# Side-chain substitutions in a nanobody against an HxlR family regulator

The target was an HxlR family transcriptional regulator from Actinomycetes.

Target sequence: MTGTSTKPGTPGDQAAPGSIVGPQRELLDQLLDKWGQLLLTSLCQQPRRFNELKRELDGITQKSLTQALRRLERNGLVERQVLKQRPIAVEYRITPLGRTLDKPFLTLLAWTADHLAEVEQHRDAYDQDSDNL

Starting nanobody sequence: QVQLVESGGGLVQAGGSLRLSCAASGFGLLIDGAHWYRQAPGKEREWVAAIRVPTGRTHYADSVKGRFTISRDNAKNTVYLQMNSLKPEDTAVYYCNVDLVDLGGRIYNYWGQGTQVTVSS

The predicted pose of the binder on its target:
């Protein structure tokens, strides 16, 4: 929020039904992050080391990969496991909690596969209206 | 881990019907395209049918046209092969081969383990 701070903490601050605020909104934003989704998909296939993930996710920077993995770990969706300490060997793996996202993500993918043609019709109509360009 | 689970095979009399299923279990992976193949004992594996899942376009081998129908259920991440008017010549192990797509558009290809279909006279 720019310009005005809303301070939570008083009794009676309530979201409208169905509204997404605070921690739930934060989680949804992180789940919709491109790198987070691709990381979960990759790690569900098998555990992987940092450099394997960096090679697999074309275009990700080391900073972005580090930040995405930390967010997933902080939310309990991914865990970091030390395999050896000499030399240090670390893997990342999806957690049981992270695996519960399979159905929601499949539902979104299926929706796009089922509805893309209709969405494209709406895009074409919108783009043909010169007031929208 | 990605797994393809084929099911629906079995023993059926000639003229009967079976429906095969090929369900993908893989996090964040949707079937983008699929093929059914079959292999009879002592013969080479033979292509049977294909579907492009986003468009629904289907293709069939001449030997099965009009009798077999390939279809999908995207919500279940499953492809089907409806086999009608079965003949003893349709006896084979049936394999699905699927292309899976992730949220980033990457394609992965997998084979199922196969399911036996036996058509008795």
């Amino acid at each position: 929020m720019t310009g005005t701070s809303t301070k939570p903490g008083t009794p009676g601050d309530q979201a409208a039904p169905g509204s997404i605020v605070g921690p739930q909104r934060e989680l949804l934003d992180q789940l919709l992050d491109k790198w987070g989704q691709l990381l979960l998909t990759s790690l569900c296939q098998q555990p992987r080391r940092f450099n394997e993930l960096k090679r697999e996710l074309d275009g990700i920077t080391q900073k972005s990969l580090t930040q995405a993995l930390r967010r997933l770990e902080r939310n309990g969706l991914v865990e970091r496991q030390v395999l050896k300490q000499r030399p240090i060997a670390v893997e990342y793996r999806i957690t049981p909690l992270g695996r519960t996202l399979d159905k929601p993500f499949l539902t979104l993918l299926a929706w796009t596969a089922d509805h893309l043609a209709e969405v494209e019709q709406h895009r074409d109509a919108y783009d043909q209206d010169s007031d929208n360009l | 881990q990605v797994q393809l689970v084929e099911s629906g095979g079995g023993l059926v009399q000639a003229g009967g019907s079976l429906r095969l299923s090929c369900a993908a279990s893989g996090f964040g992976l949707l079937i983008d395209g699929a093929h059914w193949y079959r292999q009879a004992p002592g013969k080479e594996r033979e292509w049977v049918a294909a579907i492009r899942v986003p468009t629904g376009r289907t293709h069939y081998a001449d030997s099965v046209k009009g009798r077999f129908t390939i279809s999908r259920d995207n919500a279940k991440n499953t492809v089907y092969l409806q086999m009608n008017s079965l003949k003893p010549e349709d006896t084979a192990v049936y394999y699905c081969n699927v292309d899976l797509v992730d949220l980033g558009g990457r394609i992965y290809n997998y084979w199922g383990q196969g399911t036996q279909v036996t058509v008795s006279s």

Every structure and every effect on binding described here was computed rather than measured.

## 1. V101L

The first variant lengthened Val101 in the nanobody's CDR3 to leucine (numbering is sequential along each chain). The starting design, which served as the template, could not be placed reliably on the target, so the valine's contacts were unknown.

The substitution was predicted to be neutral and was not kept. The variant's placement was just as uncertain.

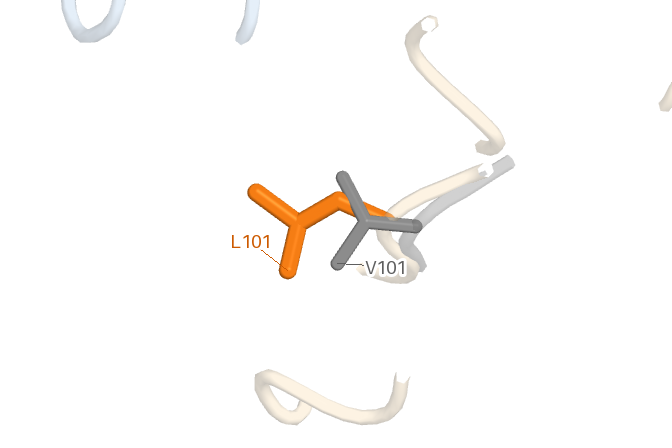
Close-up of V101L, with the old side chain gray and the new one orange; target residues, blue in the close-ups, are too distant to appear here. These views use one predicted model apiece and draw its polar contacts as dashes; the description keeps to bonds found in a majority of the models.

## 2. P54S

In CDR2, rigid Pro54, whose contacts were likewise unknown, became a small, polar serine.

Predicted binding was essentially unchanged, and proline stayed. No dependable binding mode emerged to interpret.

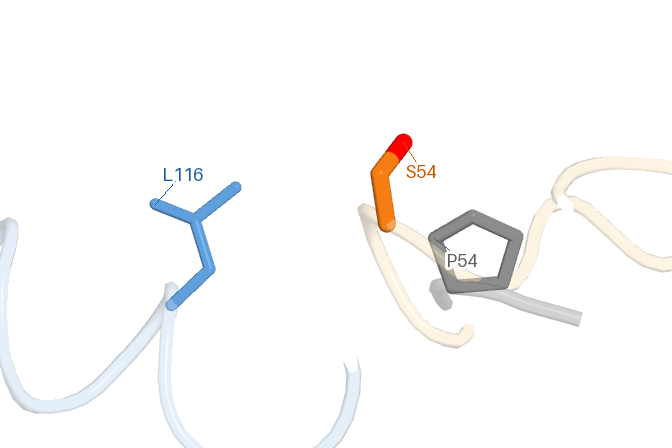
P54S beside target Leu116.

## 3. L29D+L30Q+V101T

Three hydrophobic residues with no assignable contacts became charged or polar: Leu29 and Leu30 in CDR1, and Val101 in CDR3.

This variant underperformed in silico and was dropped. It also lacked a trustworthy placement. Losing nonpolar surface may have hurt, but no single substitution could be blamed.

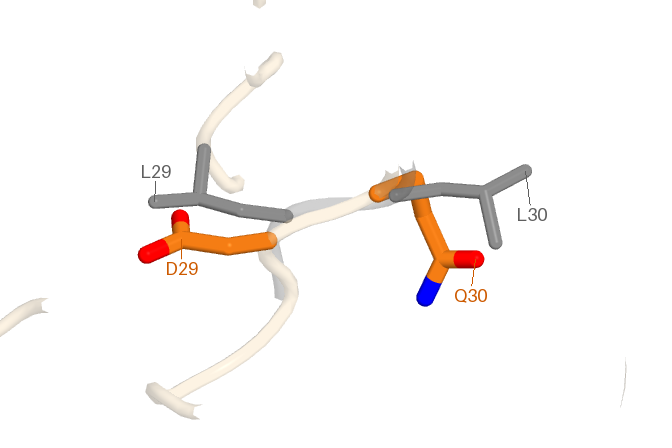
L29D+L30Q, with the old binder overlaid on the new pose and no target residue near enough to draw.

## 4. G28A

A methyl group was added at Gly28 in CDR1, another residue without identifiable partners.

The variant was predicted to bind better and became the template. A defined complex now appeared, in which Ala28 rested against target Phe105 and hydrogen-bonded through its backbone to target Asp102. Alanine probably helped by supplying a small hydrophobic contact and restraining a loop that glycine had left flexible.

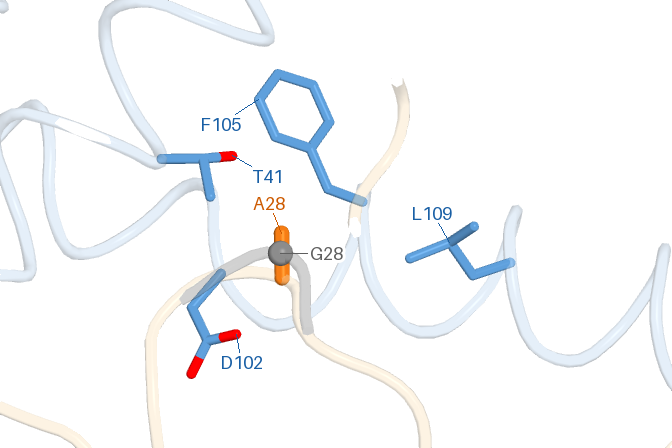
G28A among target Thr41, Asp102, Phe105 and Leu109.

## 5. A28L

The nanobody's Ala28, in contact with target Asp102 and Phe105, was enlarged to leucine.

The change was computed to be unfavorable, so alanine was retained. Leu28 kept both interactions and also reached target Thr41. However, the nanobody's Phe27 lost contact with target Phe105, and its Leu30 separated from target Leu106 and Ala110. The extra bulk seemed to gain a contact by displacing its neighbors.

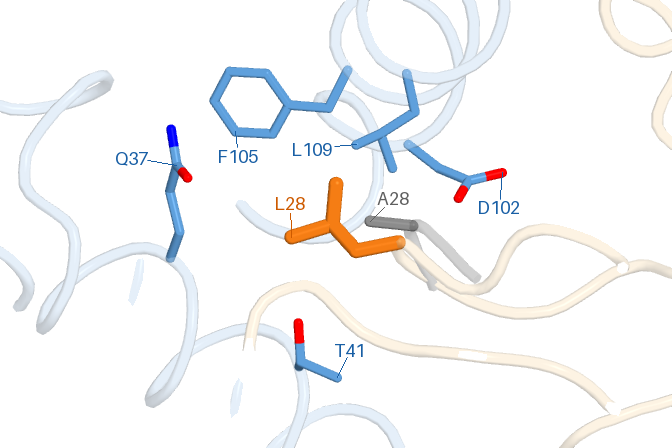
A28L with target Gln37, Thr41, Asp102, Phe105 and Leu109.

## 6. F27V

Valine replaced Phe27 in CDR1. The phenylalanine had occupied a pocket formed by target Leu40, Thr41, Cys44, Ile94, Arg99, Leu101, Asp102 and Phe105.

The variant was predicted to bind worse and was set aside. Its position on the target became uncertain, plausibly because a short, branched side chain could not fill the space left by the ring.

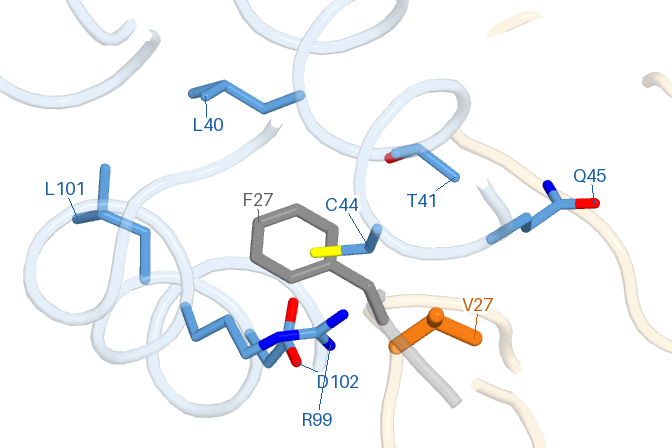
F27V with target Leu40, Thr41, Cys44, Arg99, Leu101 and Asp102.

## 7. G104Y

Gly104 in CDR3, which only grazed target Leu38, became tyrosine.

In silico, this variant performed about as well as the template, which remained in place. Tyr104 lay against target Lys34, Gln37 and Leu38, and formed hydrogen bonds to Gln37 and to the target backbone at Leu32 and Lys34. These additions did not explain the unchanged result, although the cost of desolvating polar groups may have offset them.

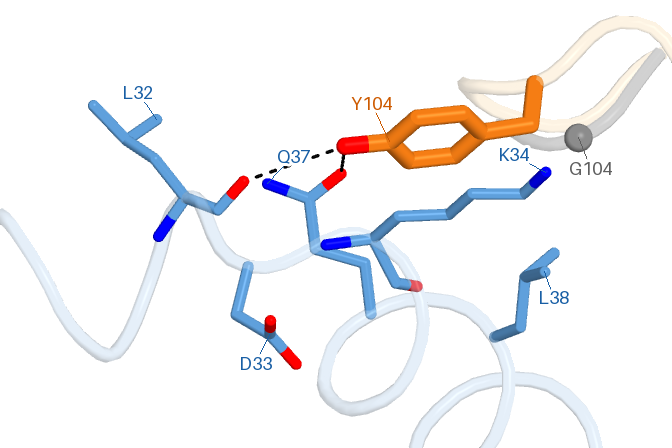
G104Y alongside target Leu32, Asp33, Lys34, Gln37 and Leu38.

## 8. F27L

The nanobody's Phe27, seated in the pocket around target Leu40, Ile94 and Leu101, was changed to leucine.

This substitution was predicted to be deleterious and was discarded. As with valine, the complex was no longer well defined. Leucine is larger than valine and strongly hydrophobic, so the pocket appeared to need the size or flat shape of the ring as well as its nonpolar character.

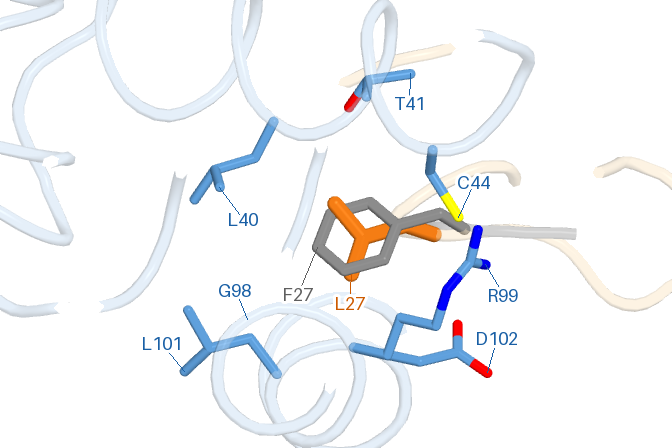
F27L with target Leu40, Thr41, Cys44, Gly98, Arg99, Leu101 and Asp102.

## 9. F27I+L29F+R106N

Isoleucine replaced the pocket-filling Phe27, and phenylalanine replaced Leu29, which lightly brushed target Thr41, Leu106 and Leu109. In CDR3, asparagine replaced Arg106, which lay against target Glu56, forming a salt bridge with it and a hydrogen bond to its backbone.

The combination was predicted to bind far worse, and none of it was kept. No reliable placement remained. Losing both the ring and the charge pair was a likely cause, though the individual effects could not be separated.

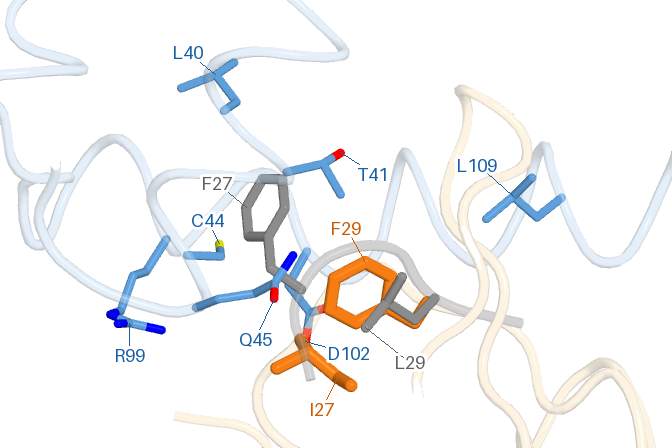
F27I+L29F with target Leu40, Thr41, Cys44, Arg99, Asp102 and Leu109.

## 10. D102G

The nanobody's own Asp102, in CDR3, became glycine. It had made only marginal contact with target Leu38, Thr41 and Leu109.

This variant outperformed the template in silico and replaced it. Gly102 merely skimmed target Leu109, but packing appeared elsewhere: nanobody Leu29 and Tyr108 met target Thr41, and nanobody Leu103 met target Leu108. Removing a charge from beside a largely nonpolar surface probably let the surrounding residues settle closer.

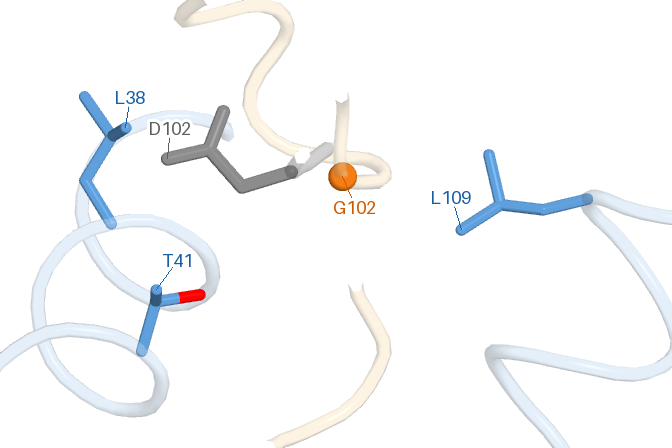
D102G near target Leu38, Thr41 and Leu109.

## 11. V101L

Leucine was tried again at nanobody position 101, now in the template carrying G28A+D102G, where valine just reached target Leu109.

This time the substitution was computed to be unfavorable, and valine stayed. The leucine contacted Leu109 just as faintly, while nanobody Asn74 and Leu103 lost their packing against target Asp114 and Leu108, respectively. A substitution that had been neutral in a poorly defined complex may now have had a specific fit to disturb.

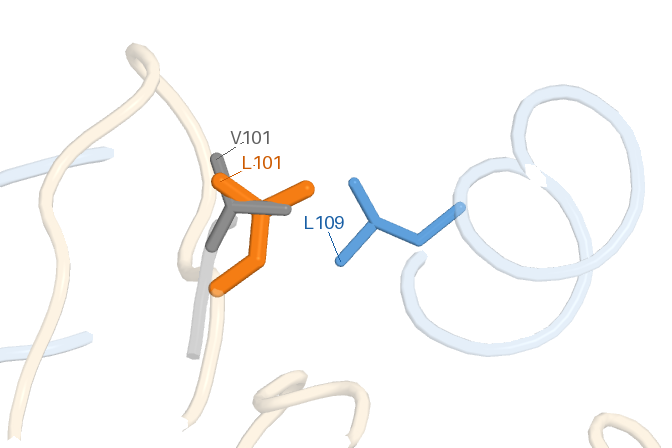
V101L beside target Leu109.

## 12. D32Y+A34G+G102N

Asp32 and Ala34 in CDR1, neither in consistent contact with the target, became tyrosine and glycine. Nanobody Gly102, at the edge of target Leu109, became asparagine.

Together, the substitutions were predicted to be deleterious and were not adopted. Asn102 hydrogen-bonded to target Thr41 and nanobody Pro54 gained contact with target Leu116, while Tyr32 and Gly34 found no lasting partners. These contacts did not account for the decline, which might have arisen within the nanobody itself.

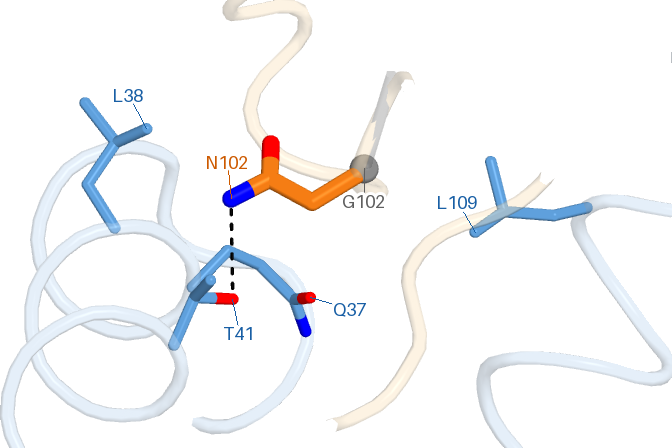
G102N with target Gln37, Leu38, Thr41 and Leu109.

## 13. A34G+V101L+G102N

Here A34G+G102N was combined with V101L. In the template, Ala34 had no stable target partner, and Val101 and Gly102 both lightly touched target Leu109.

The variant underperformed in silico, leaving the template unchanged. Nanobody Leu101 now packed against target Leu109, but Asn102 only grazed that residue, and nanobody Tyr108 lost contact with target Thr41. V101L was one suspect, having been unfavorable alone in this template. A34G, shared with the previous variant, might also have loosened the base of CDR1.

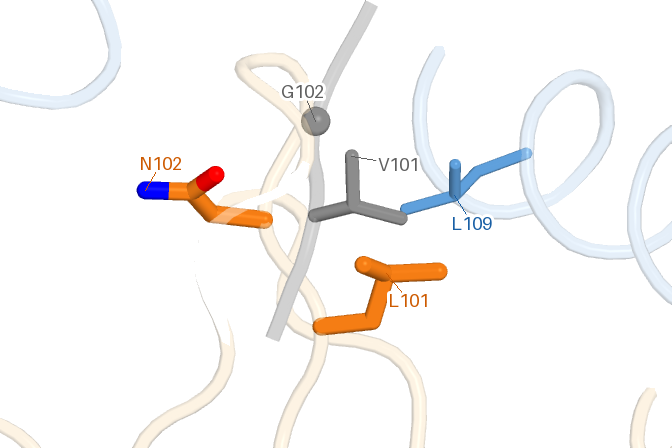
V101L+G102N beside target Leu109.

## 14. G26Y+G102N+G104A

Three nanobody glycines received side chains. Each had made only glancing contact: Gly26 in CDR1 with target Asp102, Gly102 with target Leu109, and Gly104 with target Lys34, Gln37 and Leu38.

This set was predicted to be beneficial and was carried forward. Asn102 hydrogen-bonded to target Thr41, Ala104 nestled against target Lys34 and Leu38, and Tyr26 remained at the fringe of target Asp102. An uncharged hydrogen-bonding group, added packing and stiffer loops could all have contributed. None was tested alone, and the same Asn102 hydrogen bond had appeared in an unfavorable variant.

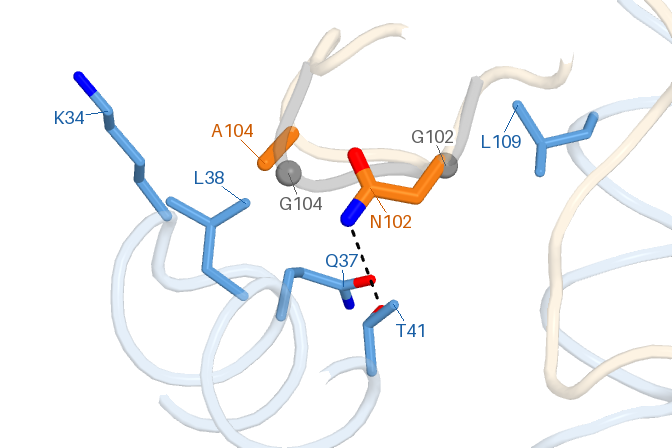
G102N+G104A with target Lys34, Gln37, Leu38, Thr41 and Leu109.

## 15. F27D

Aspartate replaced the nanobody's Phe27, which still filled the pocket lined by target Leu40, Cys44, Ile94, Leu101 and Phe105.

The substitution was computed to be strongly unfavorable and was rejected. The nanobody could no longer be positioned with confidence. Beyond the loss of the ring, burying a carboxylate among nonpolar residues would be costly, which could explain a steeper decline than with valine or leucine.

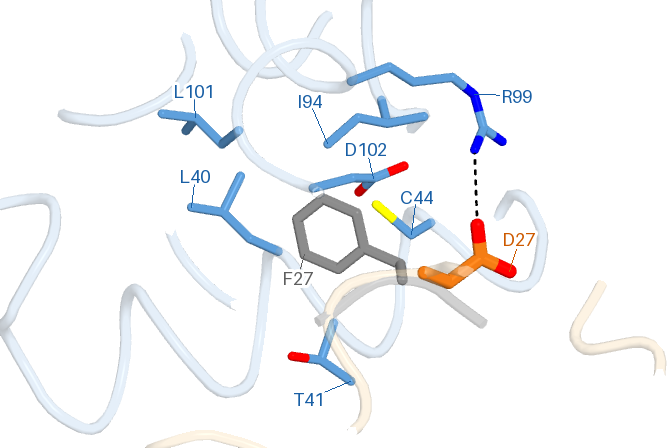
F27D with target Leu40, Thr41, Cys44, Ile94, Arg99, Leu101 and Asp102.

## The resulting design

The best design overall was variant 14, carrying G26Y+G28A+D102N+G104A relative to the start. It was predicted to bind far better than the starting nanobody, with moderate confidence in the modelled interface.

Final sequence: QVQLVESGGGLVQAGGSLRLSCAASYFALLIDGAHWYRQAPGKEREWVAAIRVPTGRTHYADSVKGRFTISRDNAKNTVYLQMNSLKPEDTAVYYCNVDLVNLAGRIYNYWGQGTQVTVSS

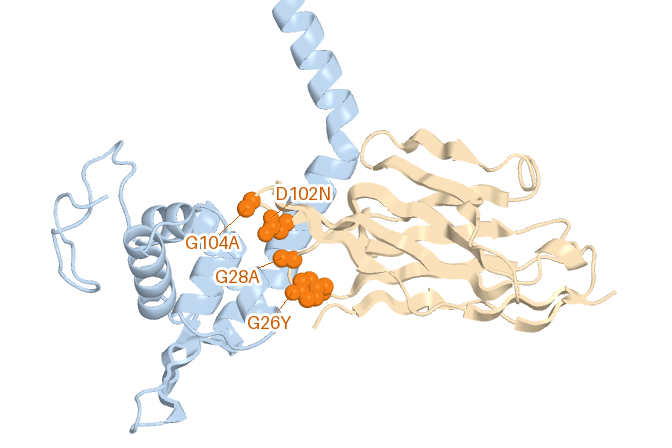
The whole final complex, with the target pale blue, the nanobody pale orange and the side chains that differ from the start as orange spheres.

## What this target wants from a binder

The predictions favored a mostly hydrophobic interface against the target's helices, anchored by CDR1. Phenylalanine at nanobody position 27 was preferred over every replacement tried. Position 28 suited alanine, which reached target Phe105 without crowding its neighbors. Nanobody Leu29 and Leu30 extended the contact across target Thr41, Leu106, Leu109 and Ala110.

In CDR3, Leu103 packed against target Gln37, Phe105, Leu108 and Leu109, Tyr108 against target Thr41, and Arg106 against target Leu38 while hydrogen-bonding to the backbone of target Glu56. The favored loop had valine at 101, a small uncharged residue at 102 and alanine at 104, where tyrosine was also tolerated. Elsewhere, nanobody Pro54 met target Ala113 and Leu116, and framework Asn74 hydrogen-bonded to target Asp114.

The predictions argued against aliphatic or acidic replacements for nanobody Phe27, leucine at 28 or 101, and aspartate at 102. Less directly, because they were tested only in combinations, polar residues at 29 and 30 and glycine at 34 also looked best avoided.